# A nanobody interface with ribosome-binding factor A

This site on ribosome-binding factor A, from a bacterium of the Terrabacteria group, poses a mixed chemical problem. A helix presents small alanine and threonine side chains among charged residues, while a neighboring loop and strand expose leucine, isoleucine and proline. A binder must cover the nonpolar surface without leaving the polar groups around it short of partners.

Target sequence: MKPKQAEIAVARTLTAAIAELKDPRVPLIVTVERVQISPDLTQAKVFVSSLGEVAPLLEALQHARGHLQREVARALNLRRTPVLEFLEAGQSPFA

Starting nanobody (VHH): QVQLVESGGGLVQAGGSLKVSCAASGRSVSDFDLAWFRQAPGKEREFVSGIKRHGMLHYADSVKGRFTISRDNTKNTVSLQMDSLKPEDTAVYYCAAIGIGGDVPPGRFQIFYWGQGTQVTVSS

Predicted complex (target, then binder):
């Protein structure tokens, strides 16, 4: 799998998985702006934005990190769970 | 695809109540996170209230305690009960459904489906 294809698949998977989280710190609208994945698919930086405060969102994503990593590994059929790092996206031109 | 049609807007005196409803067709409201937005003249569209498909509710601070969002999966509707209305609540109210699909083009994995809006006017 090429890194760019993997980044798209990770972003799609996380968009769906984040929408299913029941943590009240997750606002209604969360956008996965981009994913930067390592060539060996073992590490990924996930840049997110929301209409609300980003700090509570990042705390919720960190709390759910193990679950989200397993969802990515399952969706991409990976033998090892990739390590996810959740980061605030810069100012979105679409916010 | 889902089509959304708002109804129930109108003129009401300050302190009054109004219920706006959004009927969905083509797909079930249970497949979406659902939201109400509003836009007053000269202002940007702003979030009012939402309900996630798993039932968690969200409200803007300016309407918390006055507005109540509800969903009826049997009627395929989402509604906003607006109580203690203020002139500042005057706006076009838009229903939105937020879809997440594997068929969405790269770089955008959420799709917003919008209704055409319903006018709410609160007189002094």
């Amino acid at each position: 799998m090429k890194p760019k294809q993997a980044e798209i698949a990770v972003a799609r998977t996380l968009t769906a998985a984040i929408a299913e989280l029941k943590d009240p710190r997750v606002p209604l609208i969360v956008t996965v702006e981009r994913v930067q994945i390592s060539p060996d698919l073992t590490q990924a930086k996930v840049f997110v934005s929301s209409l609300g405060e980003v700090a509570p969102l990042l705390e919720a994503l960190q709390h759910a990190r193990g679950h989200l990593q397993r969802e990515v590994a399952r969706a991409l059929n990976l033998r090892r769970t990739p390590v996810l790092e959740f980061l605030e996206a810069g100012q979105s031109p679409f916010a | 695809q889902v089509q959304l049609v708002e109804s129930g807007g109108g003129l009401v005196q300050a302190g009054g109540s109004l219920k706006v409803s959004c009927a969905a067709s083509g797909r079930s409201v249970s497949d979406f996170d659902l939201a109400w937005f509003r836009q007053a003249p000269g202002k940007e569209r702003e979030f009012v209230s939402g309900i996630k498909r798993h039932g968690m509710l969200h409200y803007a601070d300016s309407v918390k305690g006055r507005f109540t969002i509800s969903r009826d999966n049997t009627k395929n509707t989402v509604s906003l009960q607006m109580d203690s209305l203020k002139p500042e609540d005057t706006a076009v109210y838009y229903c939105a459904a937020i879809g997440i699909g594997g068929d969405v083009p790269p770089g955008r994995f959420q799709i917003f489906y919008w209704g055409q809006g319903t006018q709410v006017t609160v007189s002094s």

All structures and effects on binding here are computed estimates, and none is a measurement. Residues are numbered sequentially along each chain, not by an antibody scheme. Each variant is made from the incumbent, the best design so far, and compared with it.

## CDR3 against the helix and strand

The first variant combines V104F and F109T in CDR3. The binder's Val104 has no steady target contact, whereas its Phe109 lies across target Ile8, Ala11, Arg12 and Thr15. Here the pair is predicted to lower binding sharply, and the starting design remains the incumbent. No reliable pose emerges. Removing a broad helix contact may be more than this particular design tolerates, but the two mutations cannot be separated.

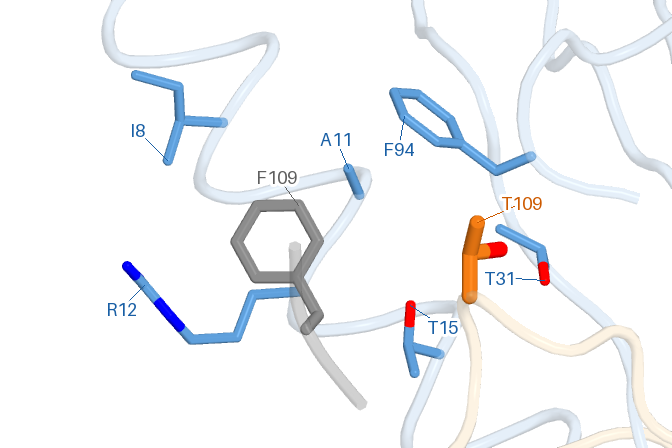
F109T, overlaid on the earlier design's pose near target Ile8, Ala11, Arg12 and Thr15, with the old side chain gray, the new one orange and target residues blue. Here and below, any dashes link polar atoms that lie close in one sampled model; the text follows the consensus of the predictions, so the two can differ.

The next variant pairs V104F with I51L in CDR2, where Ile51 only grazes target Leu28. The predicted effect on binding is essentially nil, so the incumbent stands. Neither new side chain holds a target contact, although binder Arg108 gains a salt bridge to target Glu33. Since Phe104 is tolerated here, F109T is the likelier source of the preceding loss.

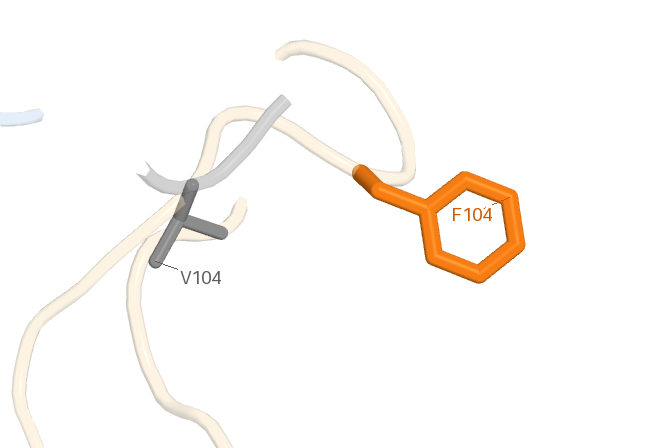
V104F, with the old binder overlaid on the new pose and no target residue near enough to draw.

I100F and F112R alter two nonpolar CDR3 contacts: Ile100 with target Ala16, and Phe112 with target Ile29. In our computational screen, the pair is predicted to weaken binding greatly and is dropped. Phe100 reaches target Ala19, Arg112 finds no steady partner, and binder Phe109 loses target Ala11, Arg12 and Thr15. A charged side chain is probably a poor cover for Ile29, and the added bulk at position 100 may displace the loop.

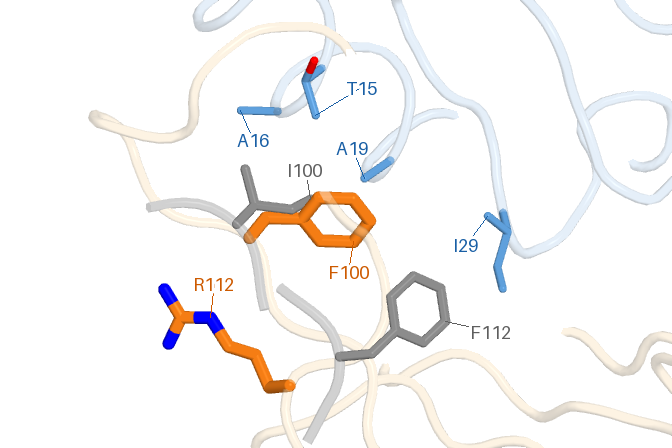
I100F and F112R beside target Thr15, Ala16, Ala19 and Ile29.

## Around target Leu28 and Ile29

I98L changes a binder residue that packs against both target Leu28 and Ile29, while G102P changes a glycine with no steady contact. Carrying both, the nanobody is predicted to be a weaker binder than the incumbent, which is retained. Leu98 keeps Ile29 but loses Leu28, and Pro102 makes no lasting contact. The shifted branch point of leucine may fit less well, or proline may constrain the loop unfavorably.

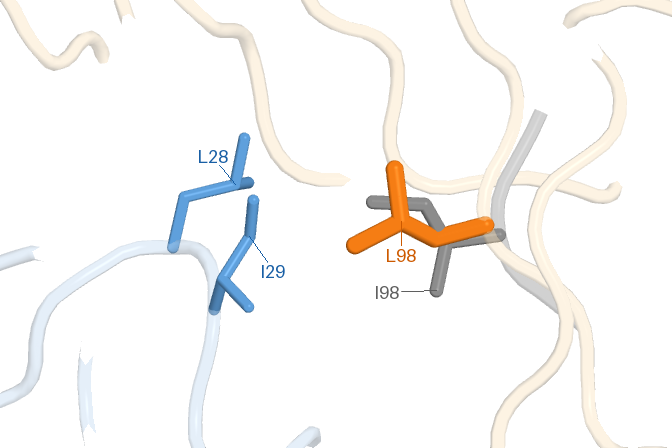
I98L beside target Leu28 and Ile29.

L34S replaces a CDR1 leucine at the fringe of target Leu28, and F112I replaces the ring resting on target Ile29. The predicted effect is much weaker binding, and neither is kept. The complex has no dependable pose to inspect. Position 34 usually points into the nanobody core, so serine could undermine the fold, while isoleucine at 112 offers less surface than phenylalanine.

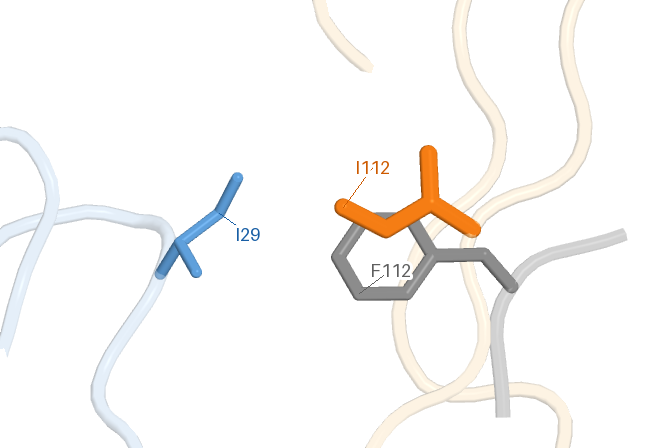
F112I beside target Ile29.

A35L enlarges a binder alanine that just reaches target Leu28, and F109P removes the ring spanning the target helix. Against the incumbent, predicted binding is far weaker, and the variant is discarded. Leu35 packs on target Leu28 and Ile29, but binder Ile98 loses Ile29, and Pro109 touches only Ala11 and Thr15 of the helix. The leucine may simply crowd out an existing contact, and proline may distort CDR3.

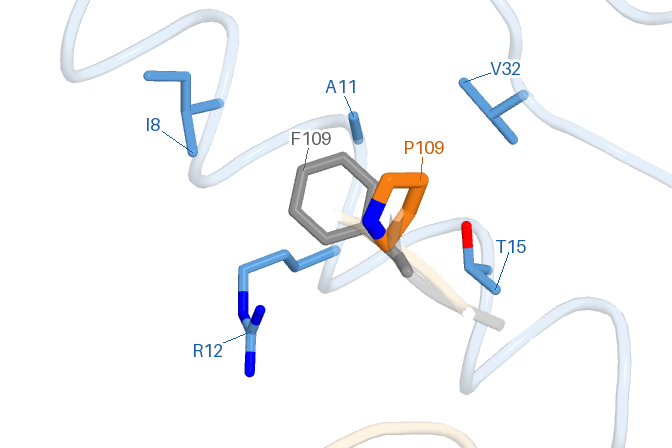
F109P near target Ile8, Ala11, Arg12 and Thr15.

D33I replaces a CDR1 aspartate lying against target Leu28, and G99A adds a methyl group at a CDR3 position with no steady contact. Here the mutations raise predicted binding, and the variant becomes the incumbent. Ile33 packs on Leu28, while Ala99 remains unengaged. Binder Lys52 moves its hydrogen bond from the backbone of target Ala19 to that of Pro27, Gln110 gains one to target Thr31, and Phe37 loses target Ile29. Isoleucine plausibly avoids the cost of burying a carboxylate against leucine, though Ala99 could also help by stiffening the loop.

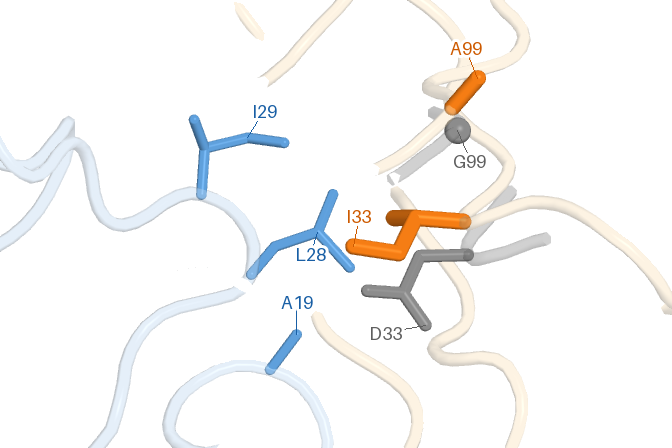
D33I and G99A near target Ala19, Leu28 and Ile29.

I33V shortens the new contact with target Leu28, and M56Y replaces a CDR2 methionine lying on target Lys22 and Pro24. The predicted effect is unfavorable, and both are set aside. Val33 still touches Leu28, but Tyr56 retains only Pro24, and binder Ile98 loses target Ile29. New hydrogen bonds from the CDR3 backbone to target Arg12 evidently do not compensate. Flexible methionine may follow the target loop better than a rigid ring, and valine may fill less space.

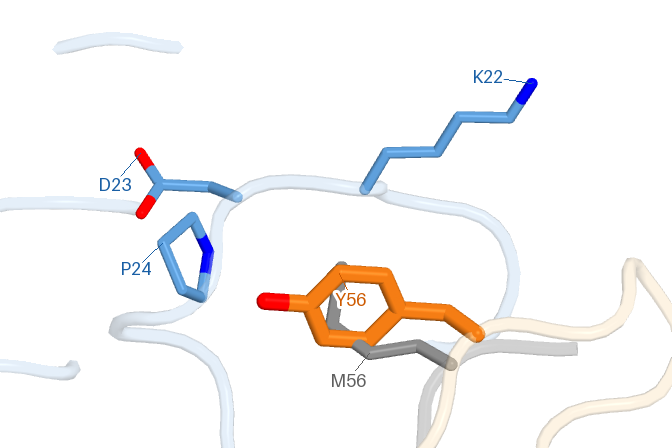
M56Y beside target Lys22, Asp23 and Pro24.

## The helix face and the flanking CDR positions

I51F enlarges a binder residue marginally in contact with target Leu28, while F109Y adds a hydroxyl to the ring on target Ile8, Ala11, Arg12 and Thr15. Our screen predicts that the pair weakens binding, so the incumbent is unchanged. Both positions keep the same partners, leaving the loss unexplained by contacts. Strain within the binder or a poorly satisfied hydroxyl is possible.

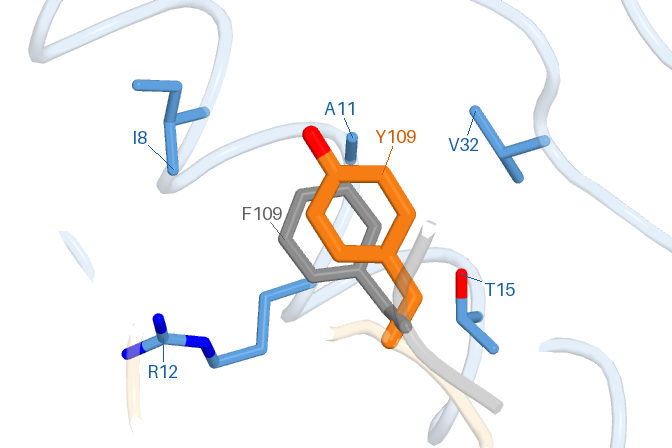
F109Y against target Ile8, Ala11, Arg12 and Thr15.

R108K changes a binder arginine with no steady contact, and F109T again replaces the ring on the helix. Carrying these mutations, the nanobody is expected to be a stronger binder than the incumbent, and takes its place. Thr109 gives up target Ile8 but keeps Ala11, Arg12 and Thr15. The backbones of binder Gly101, Val104 and Lys108 all gain hydrogen bonds to Arg12. A smaller residue at 109 may let CDR3 close around this arginine, whose side chain can donate to several carbonyls. F109T also featured in a large predicted loss earlier, so its effect seems to depend on the surrounding sequence.

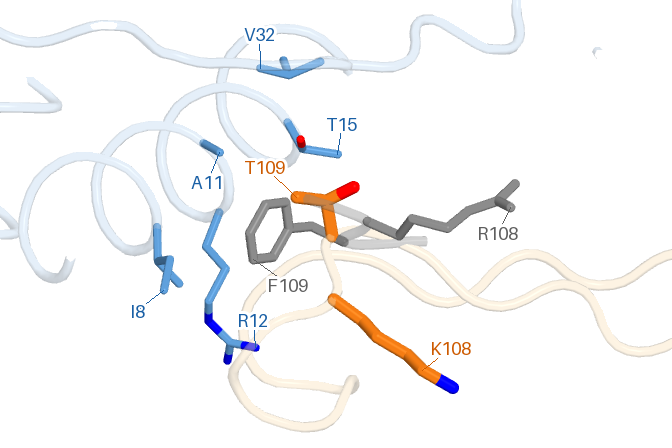
F109T and R108K near target Ile8, Ala11, Arg12 and Thr15.

L34H and G50A modify two binder positions that only brush target Leu28. The expected effect is that binding gets much weaker, and neither is carried forward. No trustworthy pose is obtained. Histidine may be too polar for a probable core position, and even a methyl group at 50 might obstruct the approach of Leu28.

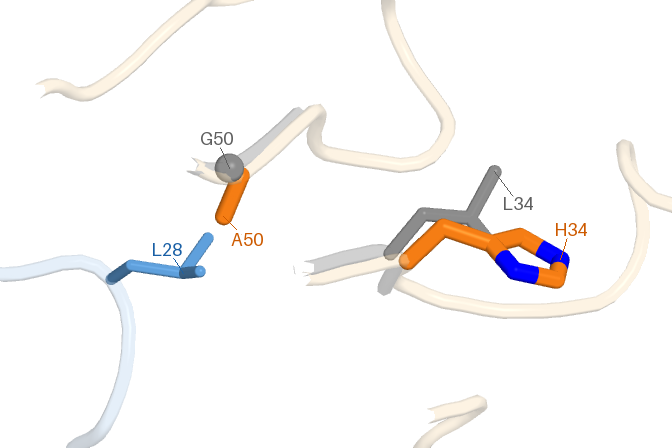
G50A and L34H near target Leu28.

I33V, again trimming the contact with target Leu28, is combined with Q110D at the binder glutamine that hydrogen-bonds to target Thr31. Relative to the incumbent, the variant is predicted to be far weaker and is dropped. Val33 stays on Leu28, but Asp110 has no steady contact, and binder Thr109 loses target Arg12. Aspartate is shorter than glutamine and cannot donate a side-chain hydrogen bond, which could explain the lost link to Thr31.

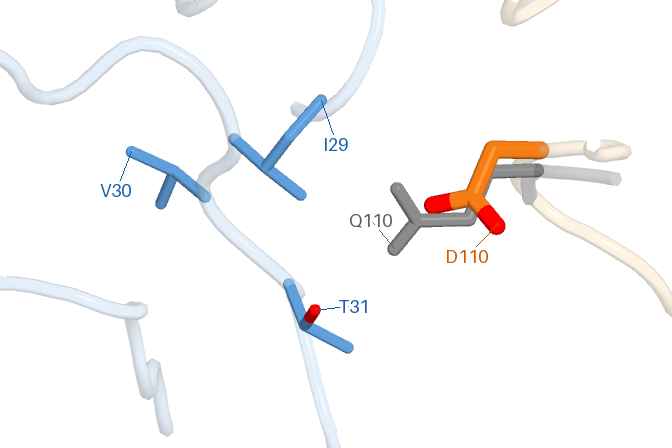
Q110D near target Ile29, Val30 and Thr31.

## The CDR3 backbone at target Arg12

I100L changes a binder residue now packed on target Thr15, and V104Y changes one whose backbone bonds to target Arg12. Here predicted binding holds about steady, and the incumbent stays. Leu100 only skims target Thr15 and Ala19, neither Tyr104 nor Gly101 holds the bond to Arg12, and binder Met56 gains target Pro24. The contacts do not account for the neutral result, but they suggest that not every Arg12 bond is essential.

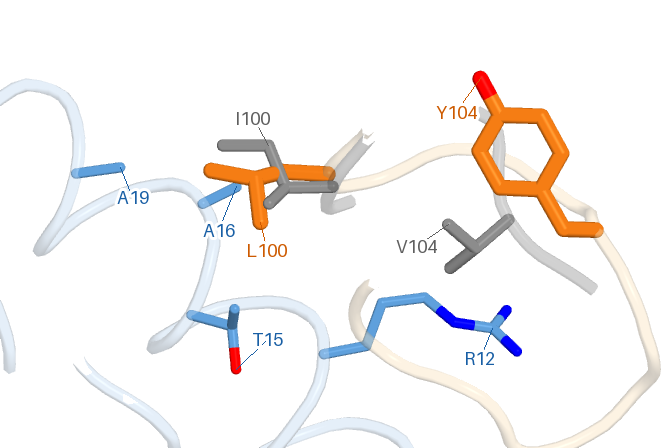
I100L and V104Y near target Arg12, Thr15, Ala16 and Ala19.

L34W enlarges the binder leucine bordering target Leu28, and P105L replaces a proline whose backbone bonds to target Arg12. The modelled effect on binding is unfavorable, so neither is adopted. Leu105 preserves the bond and Trp34 remains peripheral, so the cause is not visible at the interface. Tryptophan may fit the core poorly, or the loop may lose rigidity without proline.

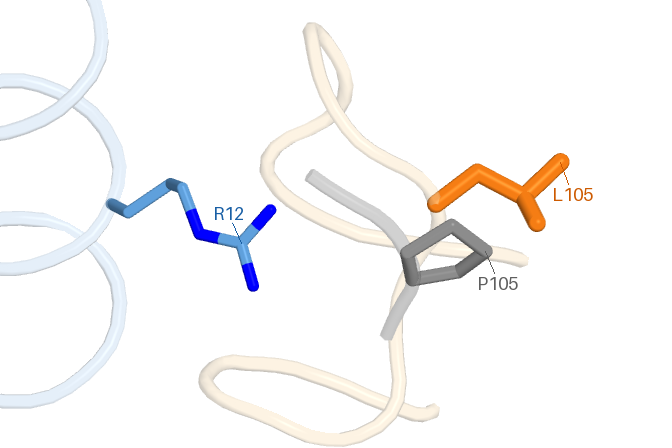
P105L beside target Arg12.

## Side-chain size at target Leu28 and the helix

I33V, at the contact with target Leu28, is next paired with G50F, at a binder glycine that scarcely touches the same residue. The screen predicts greatly weakened binding, and the incumbent is kept. No credible pose is found. Both variants that add a side chain at 50 behave this way, suggesting that Leu28 needs the room, although each carries a second mutation.

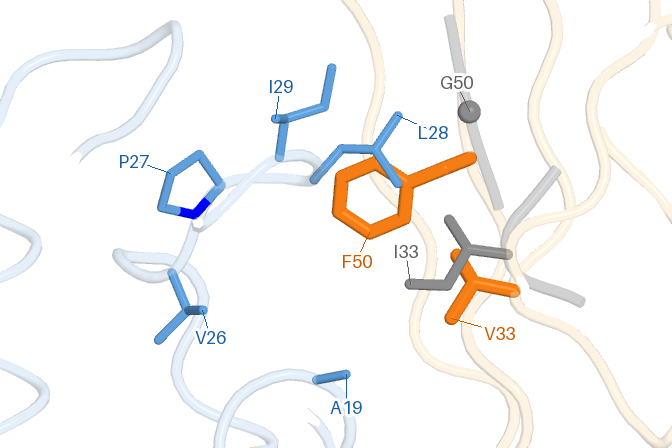
G50F and I33V near target Ala19, Val26, Pro27, Leu28 and Ile29.

I33D restores aspartate at the contact with target Leu28, while T109S removes a methyl group from the residue on target Ala11, Arg12 and Thr15. With both, the nanobody is predicted to be a much weaker binder, and the variant is rejected. Asp33 only grazes target Ala19 and Leu28, and Ser109 keeps Thr15 alone. Binder Lys52 returns from the backbone of target Pro27 to that of Ala19, and Arg53 loses a salt bridge to target Glu20. Both mutations remove nonpolar surface, which probably loosens packing at both ends of the site.

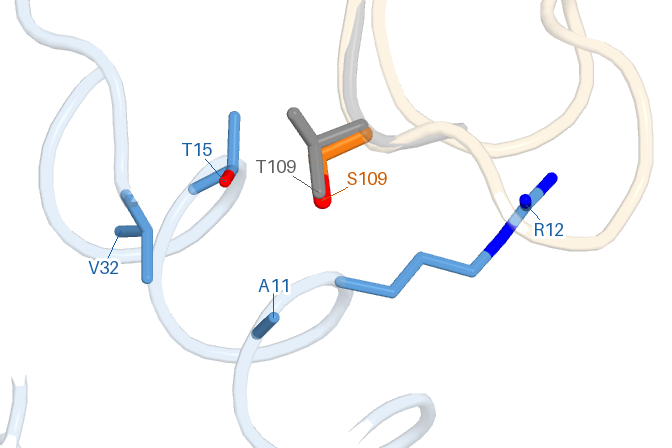
T109S near target Ala11, Arg12, Thr15 and Val32.

I100V shortens the binder residue on target Thr15, and T109V exchanges a hydroxyl for a methyl against target Ala11, Arg12 and Thr15. The predicted effect is stronger binding, and this variant becomes the incumbent. Val100 packs on target Ala16, Val109 keeps the same helix partners, and binder Met56 gains target Pro24. Valine has nearly the shape of threonine with no hydroxyl to bury, which may suit this face, though the gain cannot be assigned to either mutation alone.

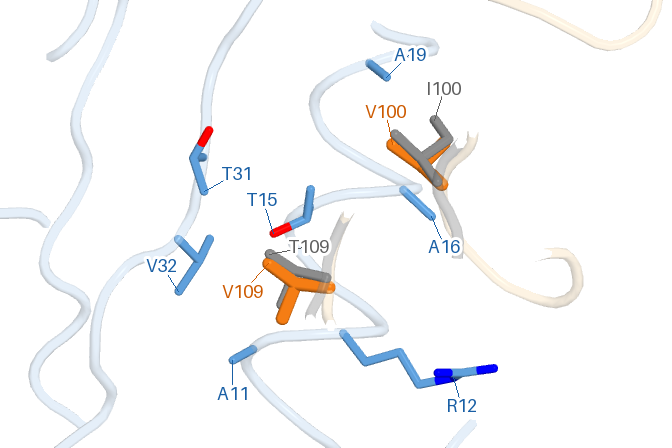
T109V and I100V near target Ala11, Arg12, Thr15, Ala16 and Ala19.

I51L, at the edge of target Leu28, is combined with I98G, which removes a binder side chain packed on target Ile29. Versus the incumbent, predicted binding is weaker, and neither is retained. Leu51 stays marginal, Gly98 has no steady contact, and binder Gln110 no longer packs on target Thr31. I51L was part of a neutral variant earlier, so uncovering Ile29 is the likelier cause.

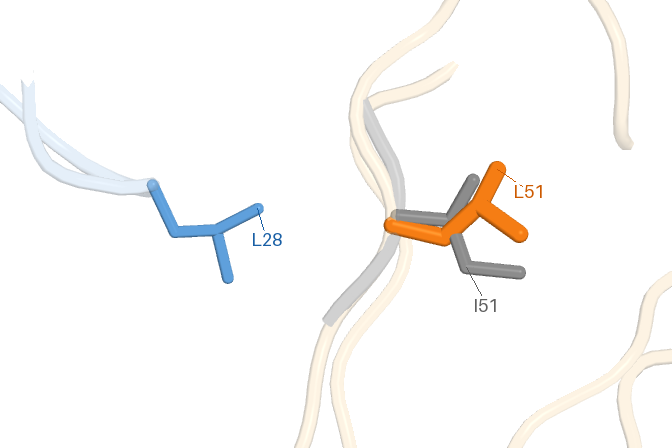
I51L near target Leu28.

## The complete interface

The best design carries D33I, G99A, I100V, R108K and F109V. It is predicted to bind far better than the starting nanobody, and its interface is modelled with confidence.

Final design: QVQLVESGGGLVQAGGSLKVSCAASGRSVSDFILAWFRQAPGKEREFVSGIKRHGMLHYADSVKGRFTISRDNTKNTVSLQMDSLKPEDTAVYYCAAIAVGGDVPPGKVQIFYWGQGTQVTVSS

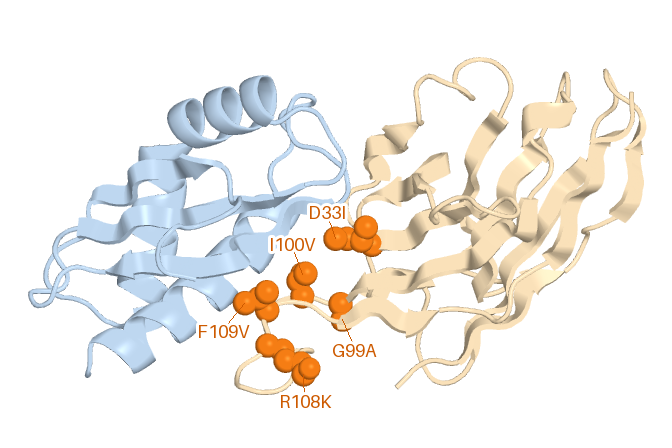
The whole final complex, with the target pale blue, the binder pale orange and side chains that differ from the start shown as orange spheres.

The predictions favor nonpolar cover for target Leu28 and Ile29, supplied by binder Ile33, Phe47, Ile98 and Phe112, with Phe37 and Phe47 also meeting target Leu51. On the helix they favor compact aliphatic side chains, Val100 and Val109, while the binder backbone at 101, 104, 105 and 108 accepts hydrogen bonds from target Arg12.

Around this packing, the favored design keeps long polar side chains: binder Gln110 reaches target Thr31, Lys52 the backbone of Pro27, and Arg53 the charge of Glu20. Binder His54, Met56 and His58 line the target stretch from Glu20 to Leu28.

Because every variant carries two mutations, the cautions are inferences. The predictions disfavor charge at binder positions 33 and 112, aspartate at 110, serine or proline at 109, loss of the side chain at 98, added bulk at 35 or 50, and replacement of Leu34.